User: The target is a bacterial protein with a HicB-like antitoxin domain: MKKNKQLSYYLDLDYTMRLKKNVDGSYFVEVEELPGCFSEADSKQAALTMIEDAKKTWLEVALERKISIPEPVQDEYSGKLHLRLPKFLHRTLVYHARREGVSLNTYITSNLSRDI

The starting design is an 82-residue minibinder: SYEEFLYELYQDFKKLAKKEGVKLSEERAALAFALMYIGFQPLAESKGMSREEIAEWFAVMPEAYVKHVKRFEKARRAKKNQ

Backbone model:
Amino acid sequence: MKKNKQLSYYLDLDYTMRLKKNVDGSYFVEVEELPGCFSEADSKQAALTMIEDAKKTWLEVALERKISIPEPVQDEYSGKLHLRLPKFLHRTLVYHARREGVSLNTYITSNLSRDI
Amino acid sequence: SYEEFLYELYQDFKKLAKKEGVKLSEERAALAFALMYIGFQPLAESKGMSREEIAEWFAVMPEAYVKHVKRFEKARRAKKNQ
């Protein structure tokens, strides 16, 4: 009989990690199936370490607050959805994207940092 | 409005980060919140979530982010001796 879905259950699931090298040479990493679960670091190895902590922390908070935790699925949530950012975010991020010489979408989705 | 609702959640995120001693520039805070929004909003729409449900997720994502960054900010400061 299955145990209650606790942290160990979710940690054993095959969540998809997405790693990207930013223009500034740093690395952005996220767990695709867990909204808002991301981190970054100066090297690939550090990024992989950071995302494991971010994932564990995300799951711990989610369990404590009893939200419905997404489980890995192969392709249901690829980012084809067009989103309109709230105006307060758009103003701030457009300013910085222009300073980096990239589009707003590129700035956000690749997590480009000017400086660290 | 929904944008005002999200703006309040964004301000709550910045207050949480400040309370926990996590220094975020305006740019970093906006970027982090945008990544949370972009990752979450399609799920919220597909499931027809209420504002109460959305607020629950925006309690989780910022808290998890701040705890995560705080843990590694301490280690990075020690390494850089700053």

How does it sit?

Expert: Binder helix 3 lies along the target helix spanning M50 to R65, with binder W57 against target P35, W58, I67 and P70. Helix 2 reaches from target P35 and F38 to L83 and I108, while helix 1 rests around target F88. All structures and binding effects here are computed estimates that experiments would have to confirm.

User: What does L35M+W57M+R71Y do to the binder?

Expert: It is predicted to bind far worse. Previously, binder L35 touches target F28, F38 and I108, binder W57 covers the patch around target W58, and binder R71 pairs with target D53. The variant cannot be placed reliably, and no single edit can be blamed.

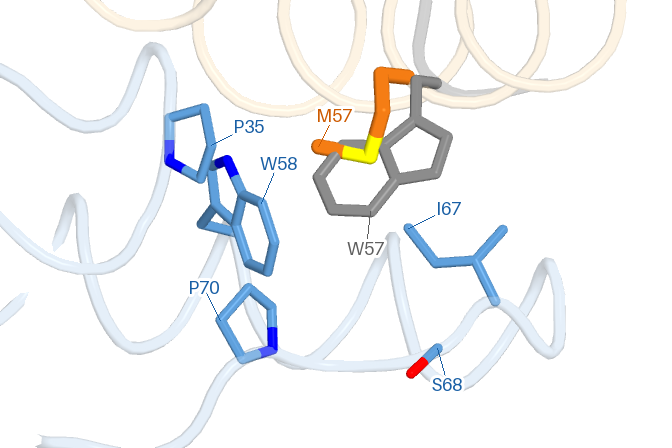
W57M is shown near target P35, W58, I67 and P70, with the old side chain gray, the new one orange and target residues blue. Each close-up shows one of several predicted models, with close polar atoms joined by dashes; the discussion ignores those that don't recur across predictions.

User: What about F33R?

Expert: Predicted affinity decreases sharply. Binder F33 rests on target L89, and with arginine no dependable pose emerges. A charge probably suits that nonpolar contact poorly.

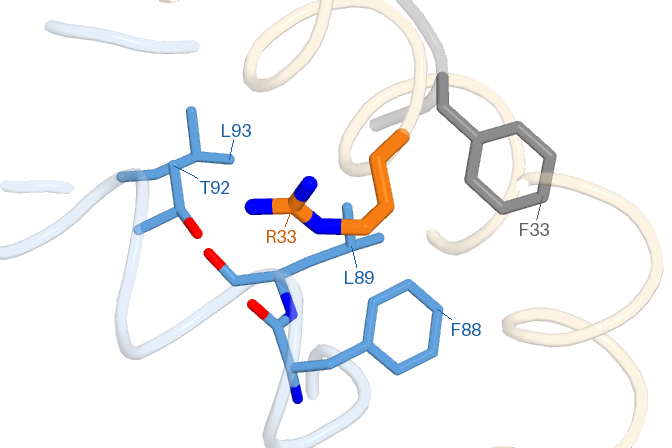
F33R is overlaid on the earlier pose beside target F88, L89, T92 and L93.

User: And E3Y+M36Y?

Expert: This ranks far worse. Binder E3 hydrogen-bonds to the backbone of target K87 and F88, and binder M36 lies against target G36. Lost bonds or added bulk could matter, but the variant's placement is too uncertain to tell.

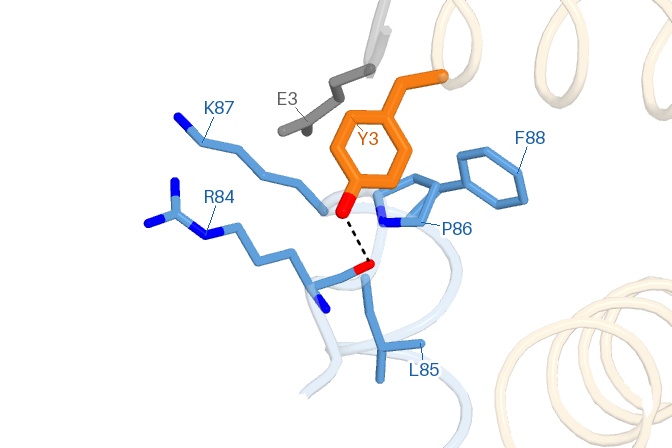
E3Y appears with target P86, K87 and F88.

User: How does F40D fare?

Expert: The modelled interaction gets much weaker. Binder F40 sits against target P35, while the aspartate variant has no trustworthy pose. A short, charged side chain is probably a poor substitute for an aromatic ring against proline.

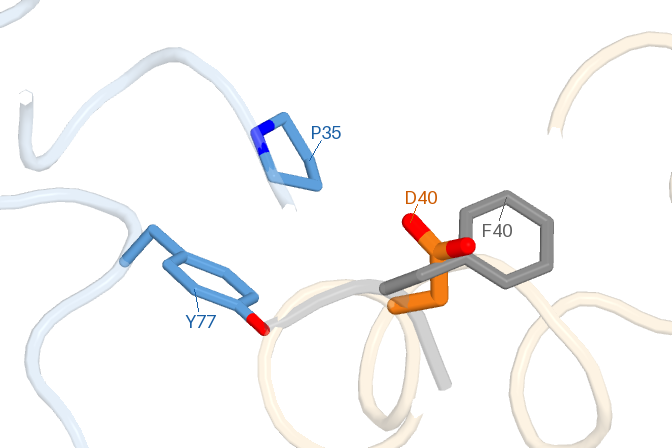
F40D is overlaid on the earlier pose near target P35 and Y77.

User: What happens with R28Y+F72M?

Expert: It ranks worse. Binder position 28 trades a salt bridge with target E40 for contact with target L112, D115 and I116. Binder position 72 keeps target M50 but loses D53. Either edit could be responsible.

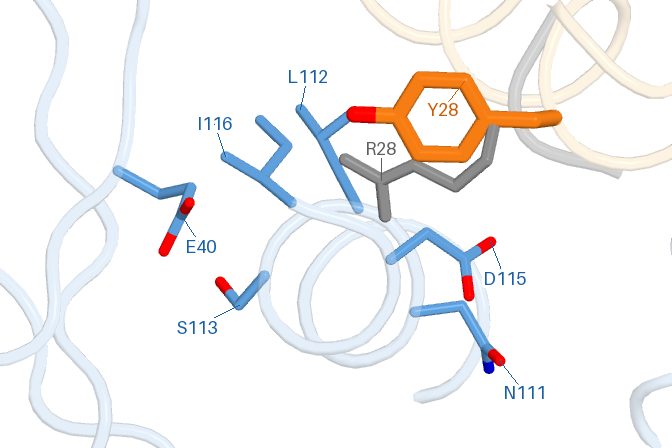
R28Y is drawn with target E40, L112, D115 and I116.

User: And G39R+H68Q?

Expert: Predicted affinity is about unchanged. Where glycine only grazes target P35, binder R39 leans on it and pairs with target E30, though near the like-charged target R18. Binder Q68 keeps histidine's hydrogen bond to target S39 and adds one to the target F38 backbone, but loses target M50 and D53. Gains and losses may cancel.

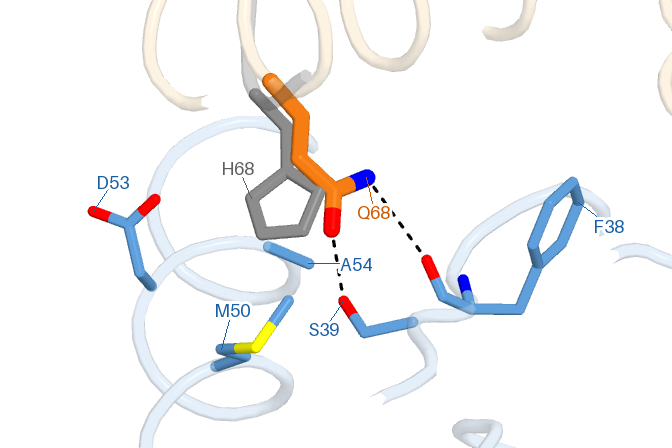
H68Q appears among target F38, S39, M50, D53 and A54.

User: What does W57H do?

Expert: The design is predicted to bind worse. Histidine retains target I67 but gives up P35, W58 and P70, suggesting that tryptophan's broad ring is needed to span this nonpolar patch.

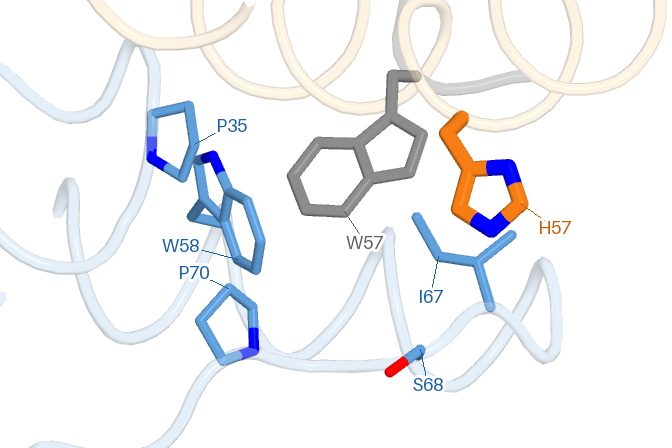
W57H is shown with target P35, W58, I67 and P70.

User: How about G39S?

Expert: Predicted affinity increases, and this replaces the start as the best design so far. Binder S39 makes fuller contact with target P35 and hydrogen-bonds to the target G36 backbone. Its small hydroxyl seems well suited to the loop's available backbone.

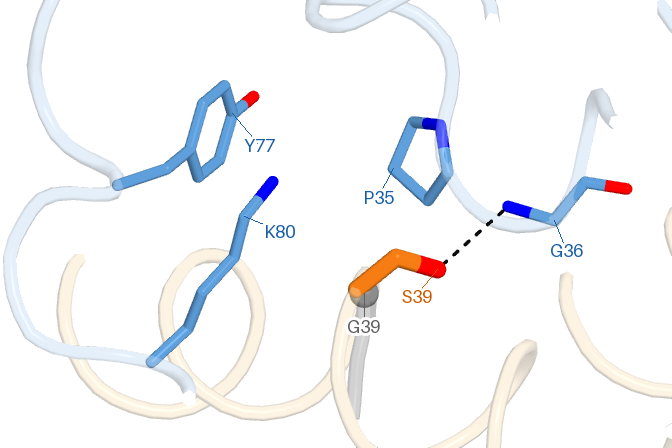
G39S is drawn beside target P35 and G36.

User: On that background, what about L31I+I38E+E56Q?

Expert: The modelled interaction gets much stronger, and all three edits carry forward. The pose shifts: binder position 31 leaves target I108 and L112, position 38 leaves target L85 and I108, and binder E3 leaves target P86 and K87. Binder position 56 still only brushes target I67. These losses do not explain the gain, and no edit can be credited alone.

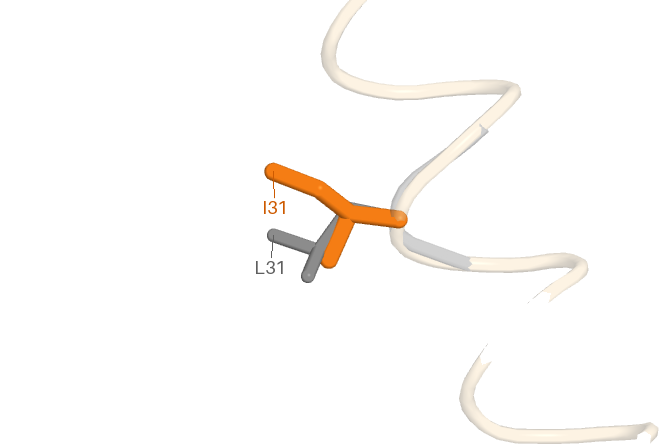
L31I is shown with the old binder overlaid on the new pose.

User: And Y37H+F40V?

Expert: This step ranks worse. Neither residue at binder position 37 holds a lasting target contact, while V40 hardly reaches target P35, which phenylalanine covers. That loss is a plausible cause, consistent with F40D, though not isolated here.

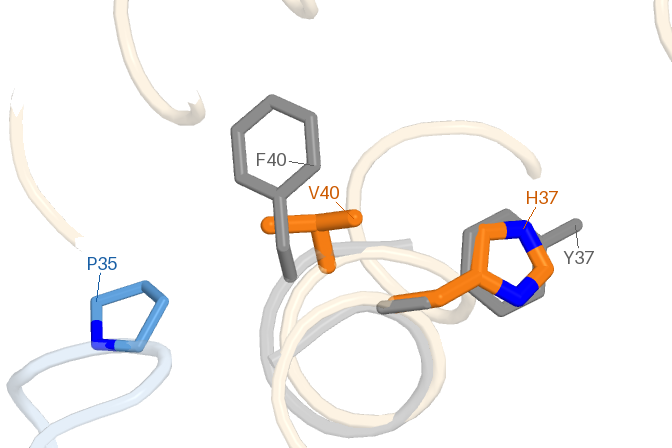
F40V and Y37H appear with target P35.

User: What does Q11L+P62T give?

Expert: It is predicted to bind better and becomes the best design so far. Neither position steadily touches the target before or after, so contacts offer no explanation. Leucine favors helices and removing proline may steady helix 3, but that is conjecture.

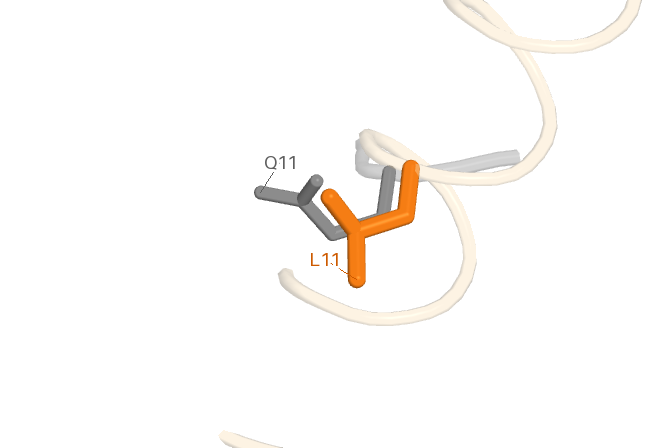
Q11L is shown in close-up.

User: What about A64Y?

Expert: The modelled interaction gets weaker. Binder A64 nestles against target T57, W58 and V61. Tyrosine keeps those neighbors and adds hydrogen bonds to the backbone of target G36 and F38, but binder M36 loses target F38. The ring probably crowds a snug site despite its extra contacts.

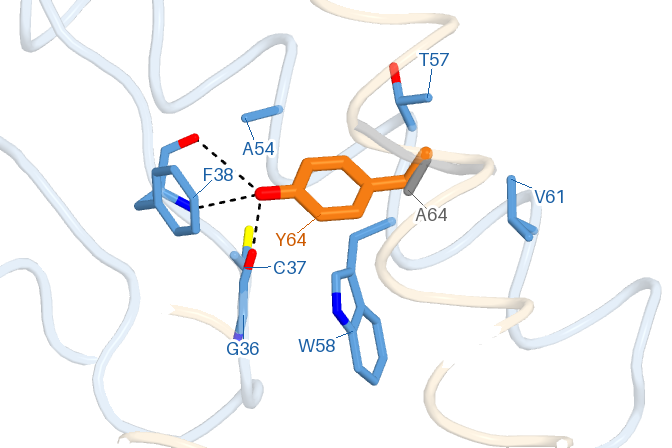
A64Y is drawn with target G36, F38, T57, W58 and V61.

User: And L35Y+M36S+E45S?

Expert: It ranks about the same and is not kept. Binder Y35 retains leucine's contacts with target F28 and F38 and adds a hydrogen bond to target E30. Binder S36 largely gives up methionine's contact with target F38, perhaps offsetting that. Position 45 stays out of the interface.

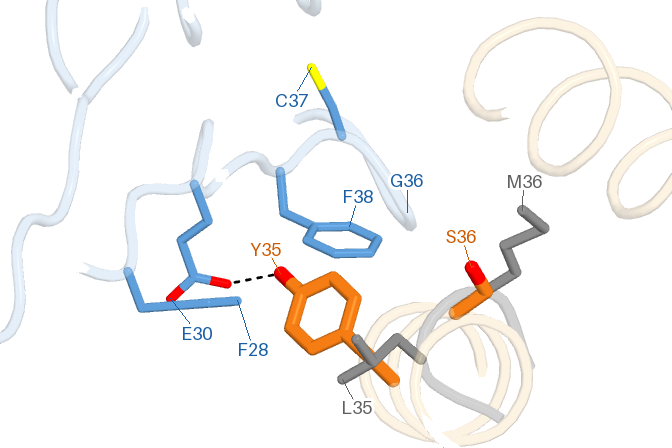
L35Y and M36S appear near target F28, E30, G36 and F38.

User: How does R71K do?

Expert: Predicted affinity hardly moves, so arginine stays. Lysine preserves the salt bridge with target D53 but drops the hydrogen bond to target T57, which appears dispensable.

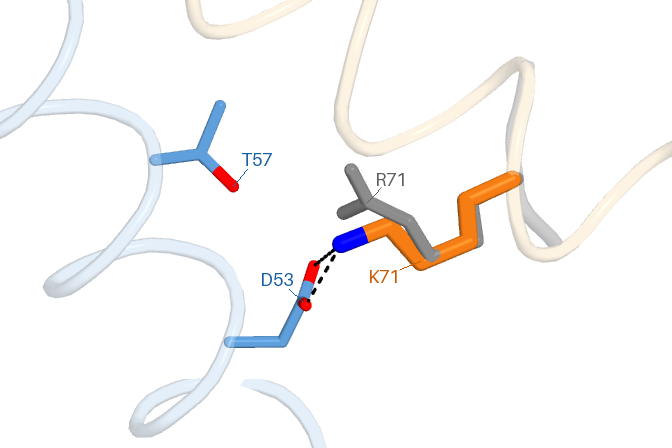
R71K is shown beside target D53 and T57.

User: What about W57Y+A64L+K67L?

Expert: This is predicted to bind far worse. Beforehand, binder W57 and A64 both meet target W58, and binder K67 touches target T57; afterwards, the pose is unreliable. A smaller ring at 57 and more bulk at 64 echo earlier setbacks, but the effects cannot be separated.

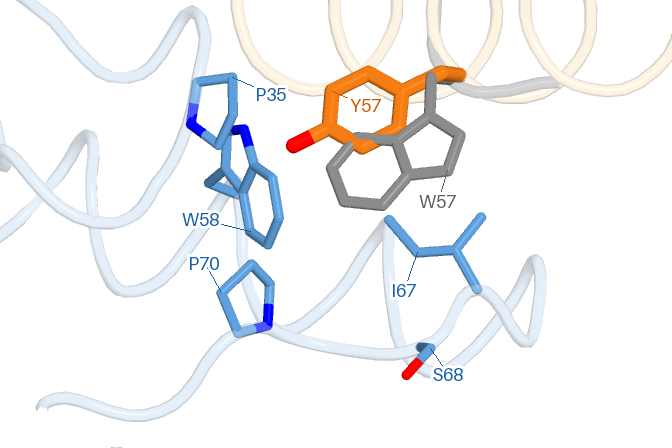
W57Y is overlaid on the earlier pose with target P35, W58, I67 and P70.

User: And A59Y?

Expert: The ranking is essentially level, so alanine remains. Both side chains lie against target R65, and binder Q56 gains a hydrogen bond to that arginine without evident benefit.

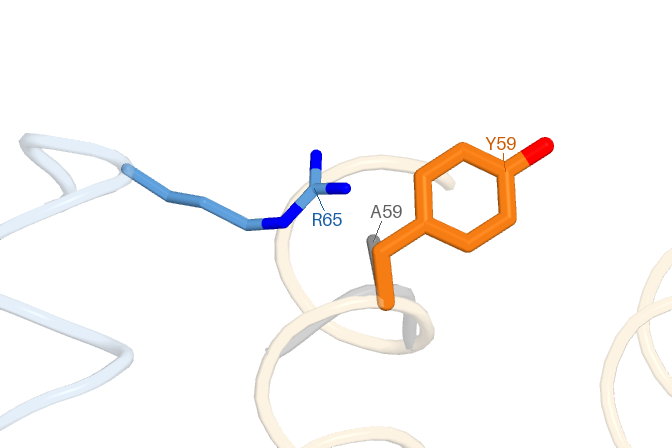
A59Y appears next to target R65.

User: What does M36T+S39Q+Y65D do?

Expert: Predicted affinity decreases greatly. Binder T36 loses target F38, and binder D65 puts a charge against that ring in place of tyrosine. Binder Q39 keeps serine's contacts and adds a hydrogen bond to target E30, while binder M61 loses target P35. Poorer nonpolar cover may be the cause, though no edit is isolated.

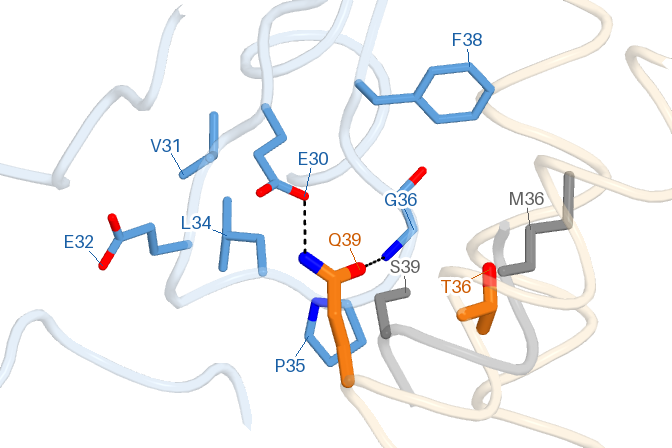
S39Q and M36T are drawn with target E30, P35, G36 and F38.

User: How about E63V?

Expert: The modelled interaction is about as strong, and the edit is not kept. Valine still touches target V61, but removes both a salt bridge with target R65 and a likely repulsion from target E64, which may balance out.

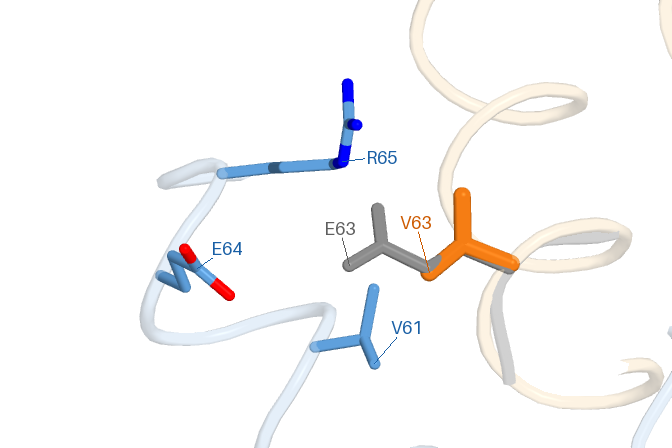
E63V is shown with target V61, E64 and R65.

User: And F40M+V60M+A64P?

Expert: It ranks far worse. Binder M40 loses target P35. Binder V60 touches target W58, V61, A62, R65 and I67, of which methionine keeps only I67. Binder P64 retains alanine's contacts but may distort the helix. Any of these could contribute.

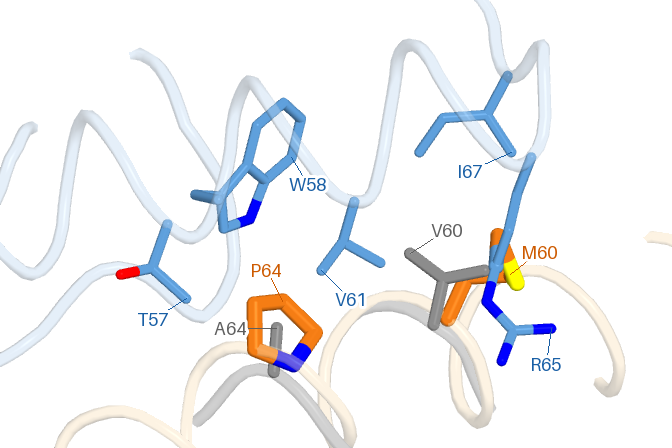
V60M and A64P appear near target T57, W58, V61, R65 and I67, with the old binder overlaid on the new pose.

User: Which design is best overall, and what does this target want?

Expert: The best carries Q11L+L31I+I38E+G39S+E56Q+P62T and is predicted to bind far better than the start, with a confidently modelled interface: SYEEFLYELYLDFKKLAKKEGVKLSEERAAIAFALMYESFQPLAESKGMSREEIAQWFAVMTEAYVKHVKRFEKARRAKKNQ

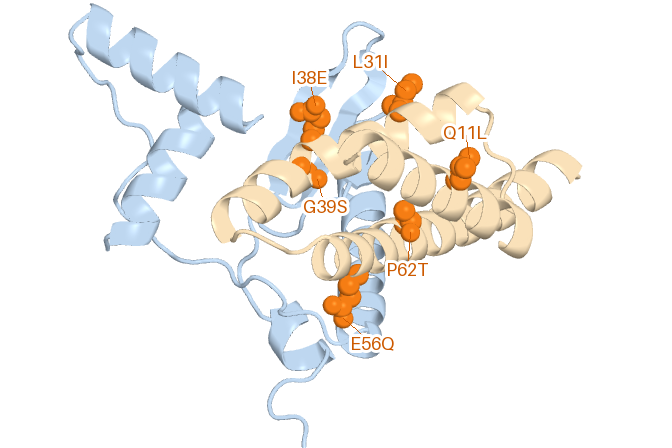
The whole final complex shows the target pale blue, the binder pale orange and side chains that differ from the start as orange spheres.

The predictions favor nonpolar cover of target P35, F38 and the helix face around W58, supplied by binder helices 2 and 3. On the binder, that means a broad tryptophan at 57, an aromatic ring at 40, a small alanine at 64 and probably a compact valine at 60. Serine at 39 bonds to the target backbone and is the only edit shown to help by itself. Binder L35, M36 and Y65 cover target F38, although their individual importance is untested.

The polar edge looks more forgiving. Arginine or lysine at binder position 71 pairs with target D53, and binder positions 59 and 63 tolerate tyrosine and valine respectively.

The predictions disfavor smaller side chains at binder position 57, bulk at 64, aspartate at 40 and, in the starting pose, arginine at 33. A charge against target F38 is also suspect, and extra hydrogen bonds do not guarantee better predicted binding.